# Side-chain swaps in an antibody Fv against a DUF7723 domain-containing protein

Target, a DUF7723 domain-containing protein from Eubacteriales: MKLQDKKKIADEADMIINGYAFTKKEDKVFVVHLESFHHVAVIFHDNIIETNMDEIECQIVLDYYHKNKEFLEKNYAEVL

Starting Fv: VH: QITLKESGPTLVKPTQTLTLTCTVSGFSVSERSVHWIRQPPGKALEWLGVIYLRDRTDYNAAFMSRLTITKDNSKNQVVLTMNNMDPVDTATYYCARFIIEDNLFDYWGQGTLVTVSS VL: DIQMTQSPSSLSASVGDRVTITCKASQDISSYLAWYQQKPGKAPKLLIYDADSRYTGVPDRFSGSGYGTDFTFTISSLQPEDIATYFCQQLKSYPWTFGQGTKLEIK

Predicted structure:
């Protein structure tokens, strides 16, 4: 992956958690590990639908996603 | 050894429904997405759609109203169904494996020519 | 949809010539571009992915370059077995789209 693409992914991410960049595009969330750029996942309706990550990494990524998904919606209010 | 092979009818009449099966060996359709792509004779390839894990799909909007992609994990097969076939749908139909981390198609089936005529 | 415009549509060259084919995307596609070789009656064969990365087993006379909207595919020294049609494909956004192809012949 090109250096300028790596920088663009990091700069355009909606959130970065422990080196994972999360980017919402329409109805999907794209996840890239910023150190390797080799581990990727696509999340749709709270589930990973495509990935080369193993089960342990998938669970870590899903945990980060679920704990922080309101920041991806951009309209989460201070309800509760 | 990774292979994909398209099978189904080679001649279809206008208005009929086309059903093609992609039989996969050497990897599981539960691990990698499989895409359908077609090529009308002498023309550019056209991406039709994809089936992901958990039976989630995306379709090219141009075909979405008459296209369905399903899979059977136990048979390691992906099935294309296209309703209301027209002579302009005459094409070679391919299934292909996508590698998300490299953003590429590494293995293609050899393709099957489907002719739509009276 | 992102249109991929390829040029030239056909090309005739001699063995040993340097051959250059271009693709232009109607929108920025970063480096998400692939090049394929297709011989009559065969499935496309991947040559280049990520704009400039050679796929496994592809001879080093094949190369690609570009970023954004303008992309170039080069055969540094044409061989007789390189007679084929060559396509680009964008993989930035759905629907993924292909160039109309360049038919390459040996004169």
């Amino acid at each position: 992956m090109k250096l300028q693409d790596k920088k663009k992914i990091a700069d355009e991410a909606d959130m970065i958690i422990n080196g994972y960049a999360f980017t919402k595009k329409e109805d999907k969330v794209f996840v890239v590990h910023l150190e390797s750029f080799h581990h990727v996942a696509v999340i749709f309706h709270d589930n990973i639908i495509e990935t080369n990550m193993d089960e342990i990494e998938c669970q870590i990524v899903l945990d980060y996603y679920h704990k922080n998904k309101e920041f991806l919606e951009k309209n989460y209010a201070e309800v509760l | 050894q990774i292979t994909l092979k398209e099978s189904g009818p080679t001649l279809v009449k206008p208005t009929q429904t086309l059903t093609l099966t992609c039989t996969v060996s050497g990897f599981s359709v539960s691990e990698r997405s499989v895409h359908w792509i077609r090529q009308p004779p002498g023309k550019a390839l056209e991406w039709l759609g994809v089936i992901y894990l958990r039976d989630r799909t995306d379709y090219n909007a141009a075909f979405m109203s008459r296209l369905t992609i399903t899979k059977d994990n136990s048979k390691n097969q992906v099935v294309l169904t296209m309703n209301n076939m027209d002579p302009v749908d005459t094409a070679t139909y391919y299934c292909a494996r996508f590698i998300i981390e490299d953003n590429l198609f590494d293995y293609w089936g050899q393709g099957t020519l489907v002719t739509v005529s009276s | 949809d992102i249109q991929m415009t390829q040029s030239p549509s056909s090309l005739s060259a001699s063995v040993g010539d340097r051959v250059t084919i271009t693709c232009k995307a109607s929108q920025d596609i970063s480096s998400y571009l692939a090049w394929y070789q297709q011989k009559p009656g065969k499935a496309p064969k991947l040559l280049i992915y990520d704009a400039d990365s050679r796929y496994t087993g592809v001879p080093d006379r094949f190369s690609g370059s570009g970023y954004g909207t303008d992309f170039t595919f080069t055969i540094s020294s044409l061989q007789p077995e390189d007679i084929a049609t060559y396509f680009c494909q964008q993989l930035k956004s759905y629907p993924w789209t292909f160039g109309q192809g360049t038919k390459l012949e040996i004169k």

Binder residues carry H: (heavy) or L: (light), target residues have no prefix, and numbering is sequential along each chain. All complexes were modeled, and every outcome was predicted from them rather than measured.

In the starting model, the heavy chain covered the target strand bearing I49, E50 and T51, reaching K28 with CDR-H2 and H38 with CDR-H3. The light chain met the target's N-terminal region, from K2 to K8. Each round was compared with its parent, the best design up to that point.

## Round 1: H:Y52H/H:E101R

H:Y52H/H:E101R scored far below the parent. The tyrosine had rested against K28, I49 and E50, and the glutamate against H38 and N52. The variant could not be placed reliably, leaving the effects of the smaller ring and the reversed charge unresolved.

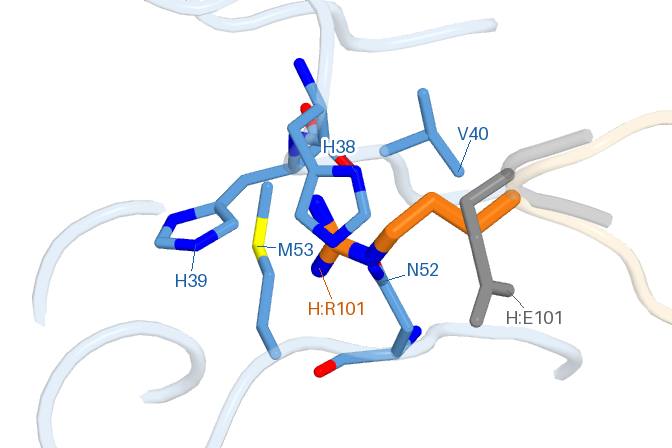
H:E101R overlaid on the parent's pose near H38 and N52, with the old side chain gray, the new one orange and target residues blue. Only one of the repeated predictions is pictured each time, with dashes for its possible hydrogen bonds; some don't hold up in repeat predictions, and the text doesn't count them.

## Round 2: H:E101L

H:E101L sharply reduced predicted binding. No dependable complex emerged, but the result suggested that a hydrocarbon side chain was a poor substitute for glutamate beside the polar H38 and N52.

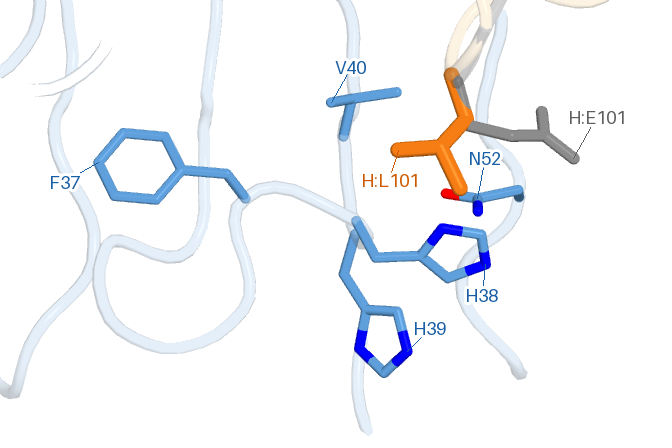
H:E101L on the parent's pose, near H38, V40 and N52.

## Round 3: H:L53W/L:S31G

H:L53W/L:S31G produced a large predicted loss. The leucine had contacted I49 and E50 while pairing its backbone with that of I49, and the serine had hydrogen-bonded to D5. Added bulk or the missing hydroxyl may have been responsible, though the new pose was uncertain.

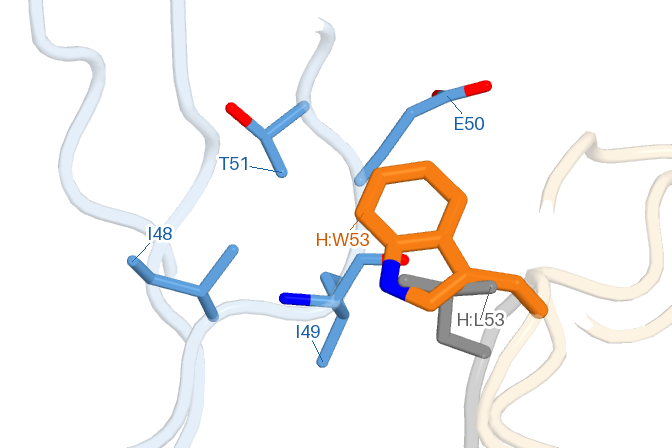
H:L53W on the parent's pose, beside I49 and E50.

## Round 4: H:S33G/H:I100T

With H:S33G/H:I100T, predicted affinity decreased steeply. Glycine removed a hydroxyl that had bonded to E50, and threonine offered less nonpolar surface where isoleucine had met V40, E50 and T51. Either could have mattered, and no reliable model distinguished them.

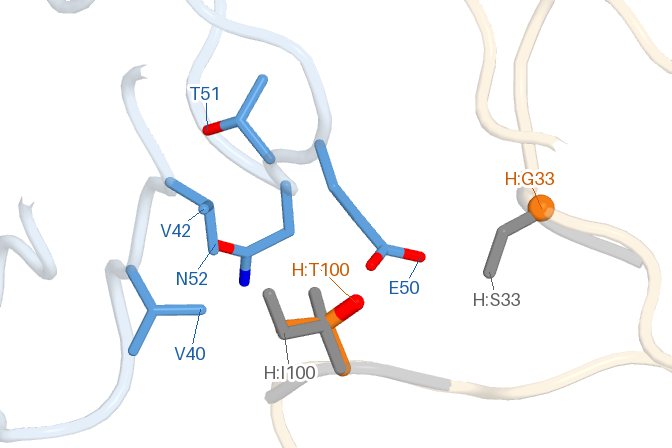
H:S33G/H:I100T on the parent's pose, around V40, E50 and T51.

## Round 5: L:S30L/L:D52Y

Predicted binding was greatly reduced by L:S30L/L:D52Y. The swaps removed groups that had formed a hydrogen bond to K8 and a salt bridge to K2. The binding geometry was unclear, but depriving these lysines of partners was a plausible cause.

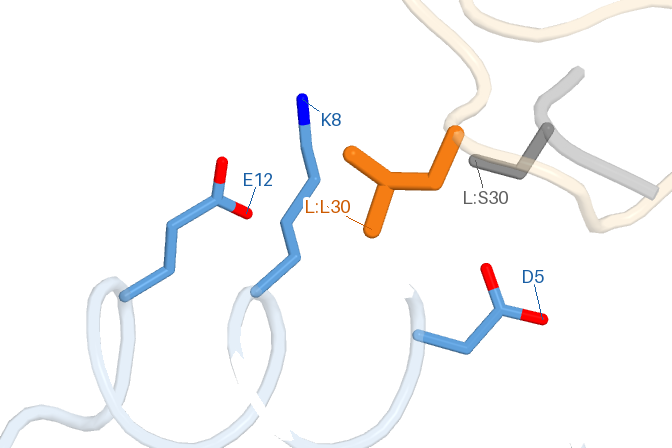
L:S30L near D5, K8 and E12.

## Round 6: H:L53P/H:E101T

H:L53P/H:E101T fell far below the parent. Proline lacks an amide hydrogen and may have disturbed the backbone pairing with I49, while threonine shortened the side chain that had reached H38 and N52. No trustworthy pose was available to check either idea.

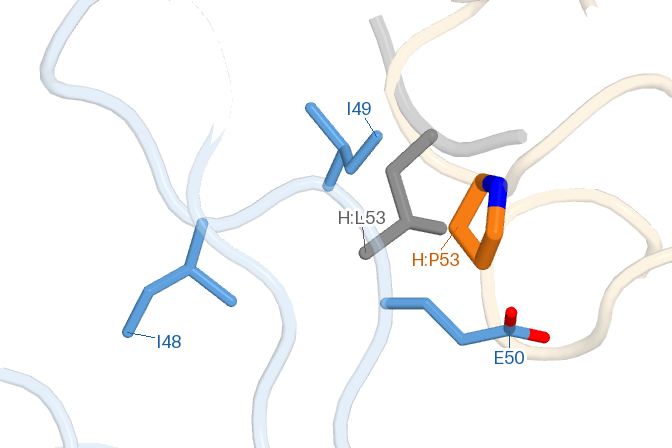
H:L53P on the parent's pose, beside I48, I49 and E50.

## Round 7: H:L53D/H:R56P

H:L53D/H:R56P increased predicted affinity, and both swaps were carried forward. H:P56 kept the arginine's contacts with F44 and I49, shedding both a salt bridge to D27 and a positive charge close to K28. H:D53 lost the backbone bond to I49 and only grazed the strand. Relief of repulsion may have outweighed the lost bonds.

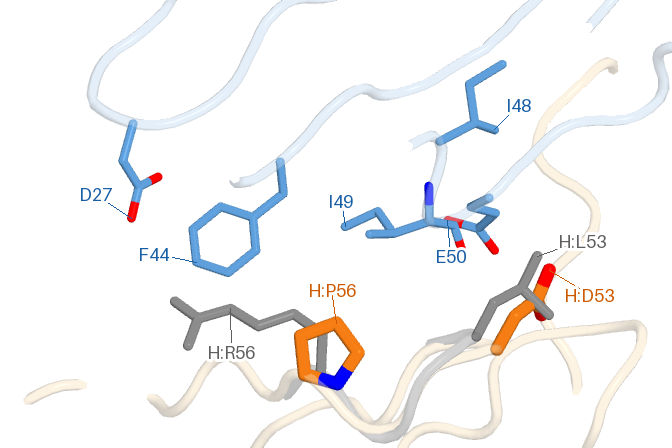
H:L53D/H:R56P with D27, F44, I49 and E50.

## Round 8: H:Y52M/L:D50V

A large predicted loss followed H:Y52M/L:D50V. Methionine retained I49 and E50 but not K28, and valine touched K2 without the earlier backbone hydrogen bond. CDR-H2 appeared to shift: H:P56 left F44 and I49, H:D53 met F44, and H:D55 paired with K28 while approaching the like-charged D27. H:I100 also lost T51. The disturbed packing may have cost more than the new contacts supplied.

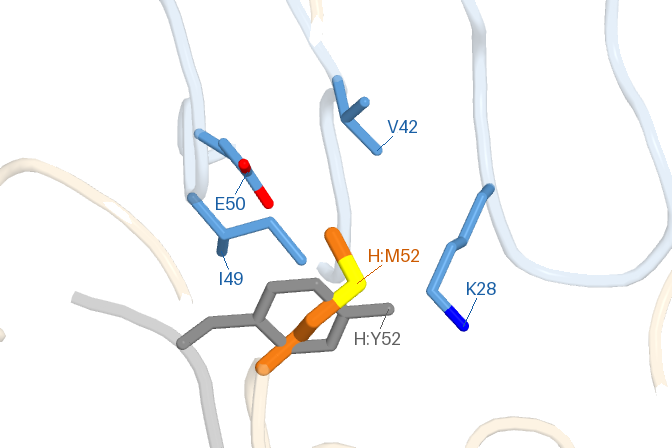
H:Y52M among K28, I49 and E50.

## Round 9: H:R54E/H:E101V

H:R54E/H:E101V strongly decreased predicted affinity. In the parent, H:R54 only brushed I48, and H:E101 lay against N52. The variant had no well-defined pose, but its nonpolar valine recalled the leucine of round 2.

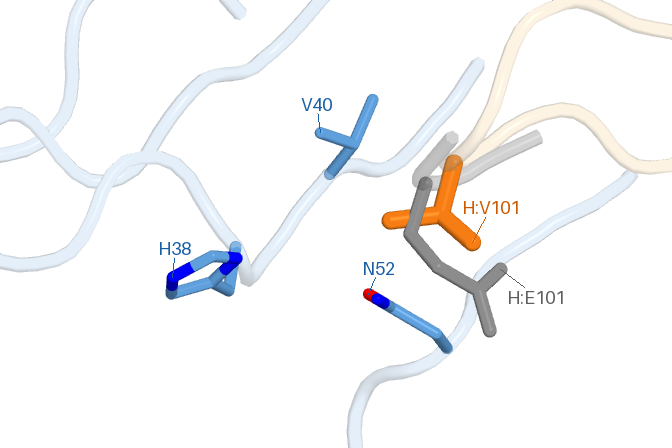
H:E101V near H38, V40 and N52.

## Round 10: H:R54F/H:E101L

H:R54F/H:E101L scored far below the parent. It could not be positioned with confidence. Leucine in place of the glutamate at N52 had already been costly alone, so the phenylalanine's effect remained unknown.

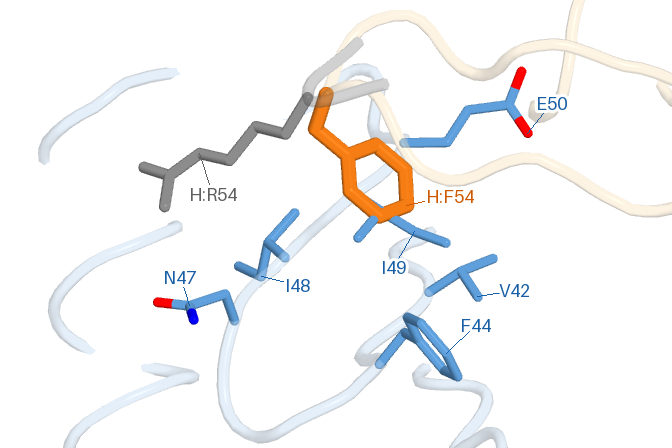
H:R54F on the parent's pose, near N47, I48 and I49.

## Round 11: H:E31S/L:S53D

H:E31S/L:S53D gave a predicted gain and became the parent. Neither original residue had made a lasting target contact. L:D53 now formed a salt bridge with K2, whereas H:S31 only skimmed T51. The charge pair was the likelier explanation, although neither swap was tested alone.

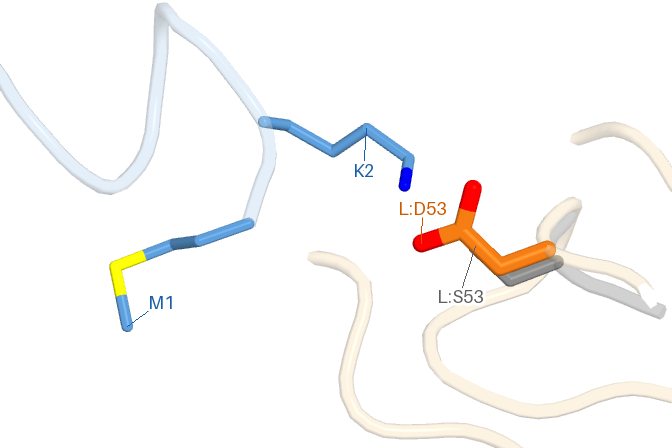
L:S53D beside M1 and K2.

## Round 12: H:I100N/H:E101W

Predicted binding dropped sharply with H:I100N/H:E101W. A polar amide replaced the isoleucine lying on V40, E50 and T51, and a bulky ring replaced the glutamate next to N52. Both may have fitted poorly, but the model was too uncertain to tell.

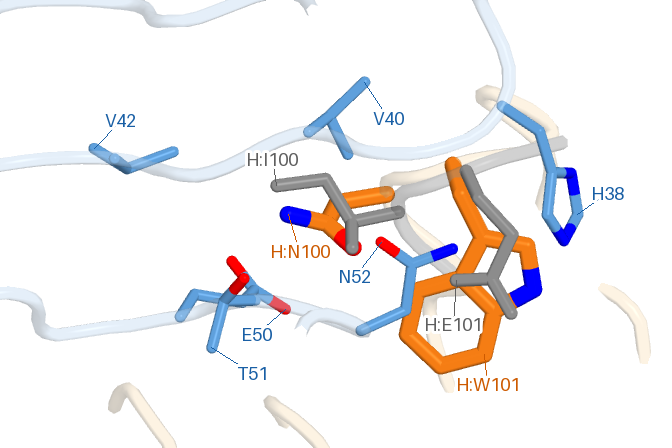
H:I100N/H:E101W with H38, V40, E50 and N52.

## Round 13: H:E101L/H:D102Y

H:E101L/H:D102Y brought a large predicted loss. Two acids were removed from CDR-H3, one contacting N52 and the other marginally touching H38, and no reliable pose resulted. Given round 2, H:E101L could have been sufficient.

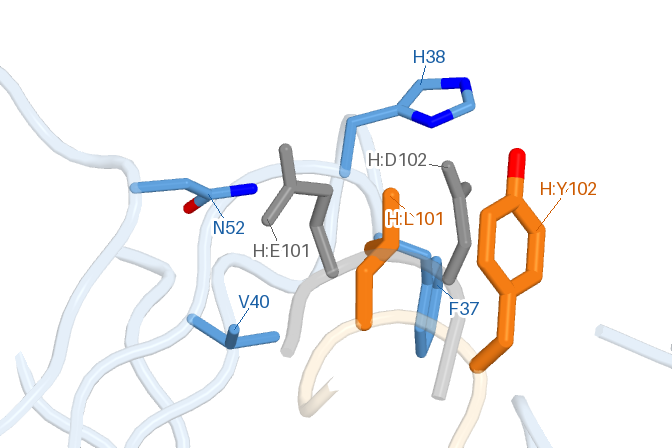
H:E101L/H:D102Y near F37, H38 and N52.

## Round 14: H:D53L

H:D53L improved predicted binding and was retained. The return to leucine restored the backbone bond and packing with I49, and removed a negative charge beside E50, all of which probably suited this strand. Elsewhere, L:D50 gained a hydrogen bond to the M1 backbone and a salt bridge to K2. By inference, the gain in round 7 had come from H:R56P.

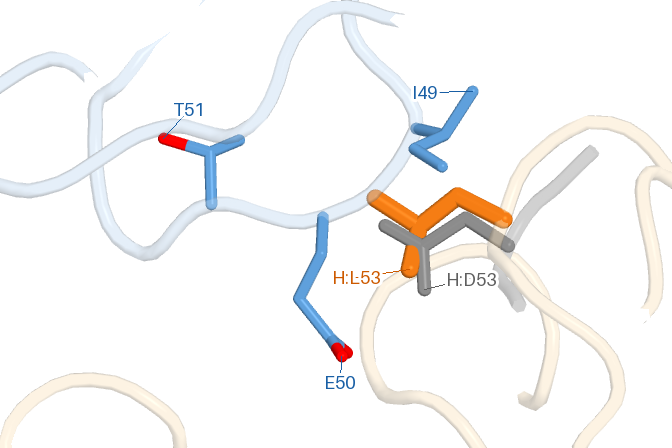
H:D53L beside I49, E50 and T51.

## Round 15: H:E101Q

H:E101Q scored below the parent. Glutamine kept the N52 contact but lost H38. Because it resembles glutamate in size, the charge itself seemed to matter, while its polarity may explain why the loss was milder than with leucine.

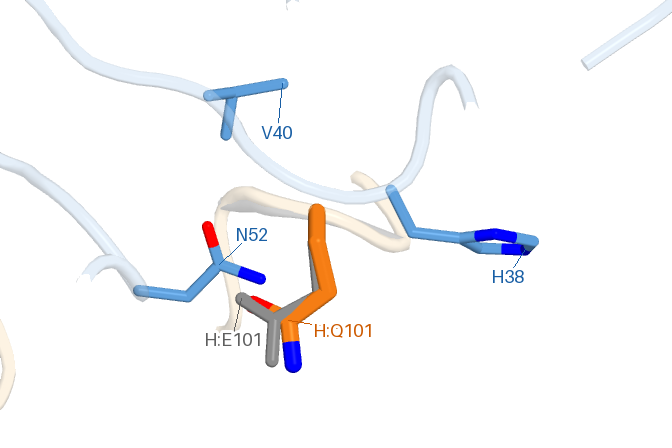
H:E101Q with H38, V40 and N52.

## Round 16: H:S33R/H:L53A

Predicted affinity decreased with H:S33R/H:L53A. Arginine replaced the serine's side-chain hydrogen bond to E50 with a salt bridge. Alanine gave up I49, whose backbone bond and packing passed to H:R54. Meanwhile H:Y52 lost E50, and L:D50 lost its M1 bond and K2 salt bridge. The new charge pair apparently did not offset this rearrangement.

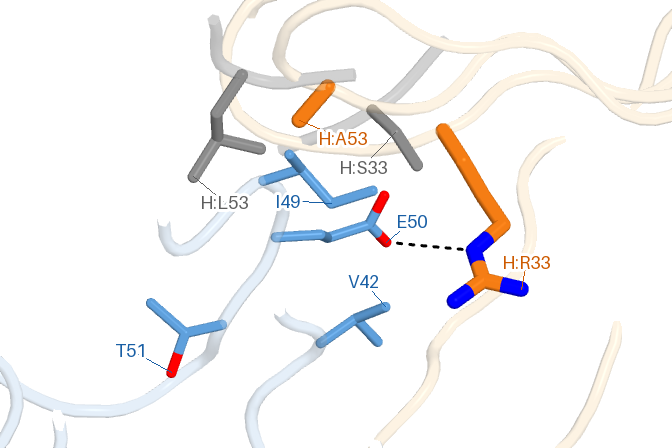
H:S33R/H:L53A around I49, E50 and T51.

## Round 17: H:R32L/H:D58Y

H:R32L/H:D58Y greatly reduced predicted binding. The arginine had made only glancing contact with T51 and N52, whereas the aspartate had formed a salt bridge with K28. Losing that bridge was a plausible cause, though the swaps were not separated and the complex was poorly defined.

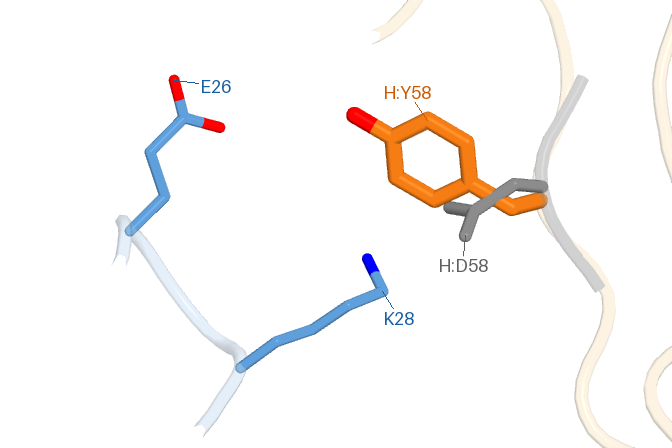
H:D58Y near E26 and K28.

## Round 18: L:S31D

L:S31D led to a predicted loss. Where serine had simply touched K2, aspartate formed a salt bridge, but it also sat close to the acidic D5. L:D50 lost its M1 bond and K2 salt bridge, and L:Y67 its packing against D5. The extra acid seemed to compete for K2 while adding repulsion.

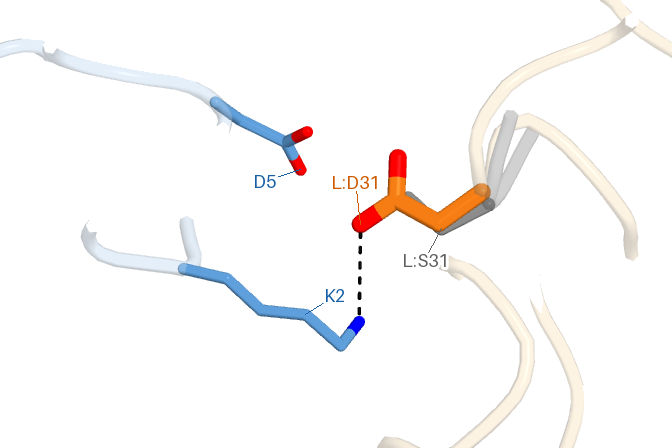
L:S31D with K2 and D5.

## The best design and what the predictions favor

The round 14 design was the best overall. It carried H:E31S/H:R56P/L:S53D, had a confidently modeled interface and scored far above the start.

Final Fv: VH: QITLKESGPTLVKPTQTLTLTCTVSGFSVSSRSVHWIRQPPGKALEWLGVIYLRDPTDYNAAFMSRLTITKDNSKNQVVLTMNNMDPVDTATYYCARFIIEDNLFDYWGQGTLVTVSS VL: DIQMTQSPSSLSASVGDRVTITCKASQDISSYLAWYQQKPGKAPKLLIYDADDRYTGVPDRFSGSGYGTDFTFTISSLQPEDIATYFCQQLKSYPWTFGQGTKLEIK

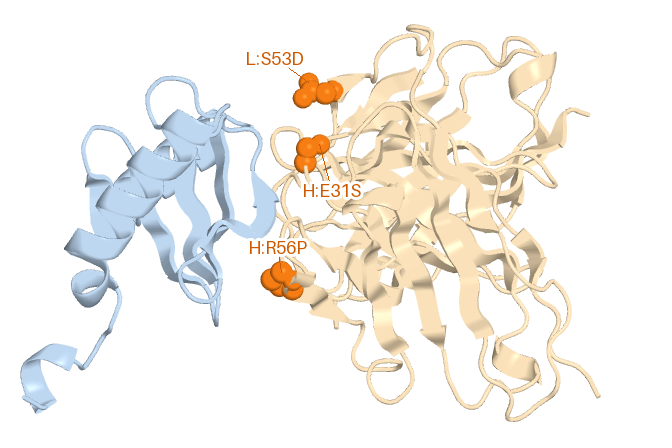
The final complex, with the target pale blue, the binder pale orange and side chains that differ from the start as orange spheres.

Along the target strand, the predictions favored nonpolar or aromatic packing: H:Y52 and H:L53 on I49 and E50, H:P56 on F44 and I49, and H:I100 on V40, E50 and T51. Hydrogen bonds from the H:L53 backbone to I49 and from the small H:S33 to E50 completed this core.

Around it, they favored acids, with H:D58 at K28, H:E101 at H38 and N52, and L:D50, L:D52 and L:D53 around K2. Near D5, which framework residue L:Y67 contacted, the neutral L:S31 was preferred to aspartate.

Single swaps argued against replacing H:E101 and against acids at H:53 or L:31, where target carboxylates lay close by. Paired swaps argued less directly against trimming the core side chains or removing the partners of K2 and K28.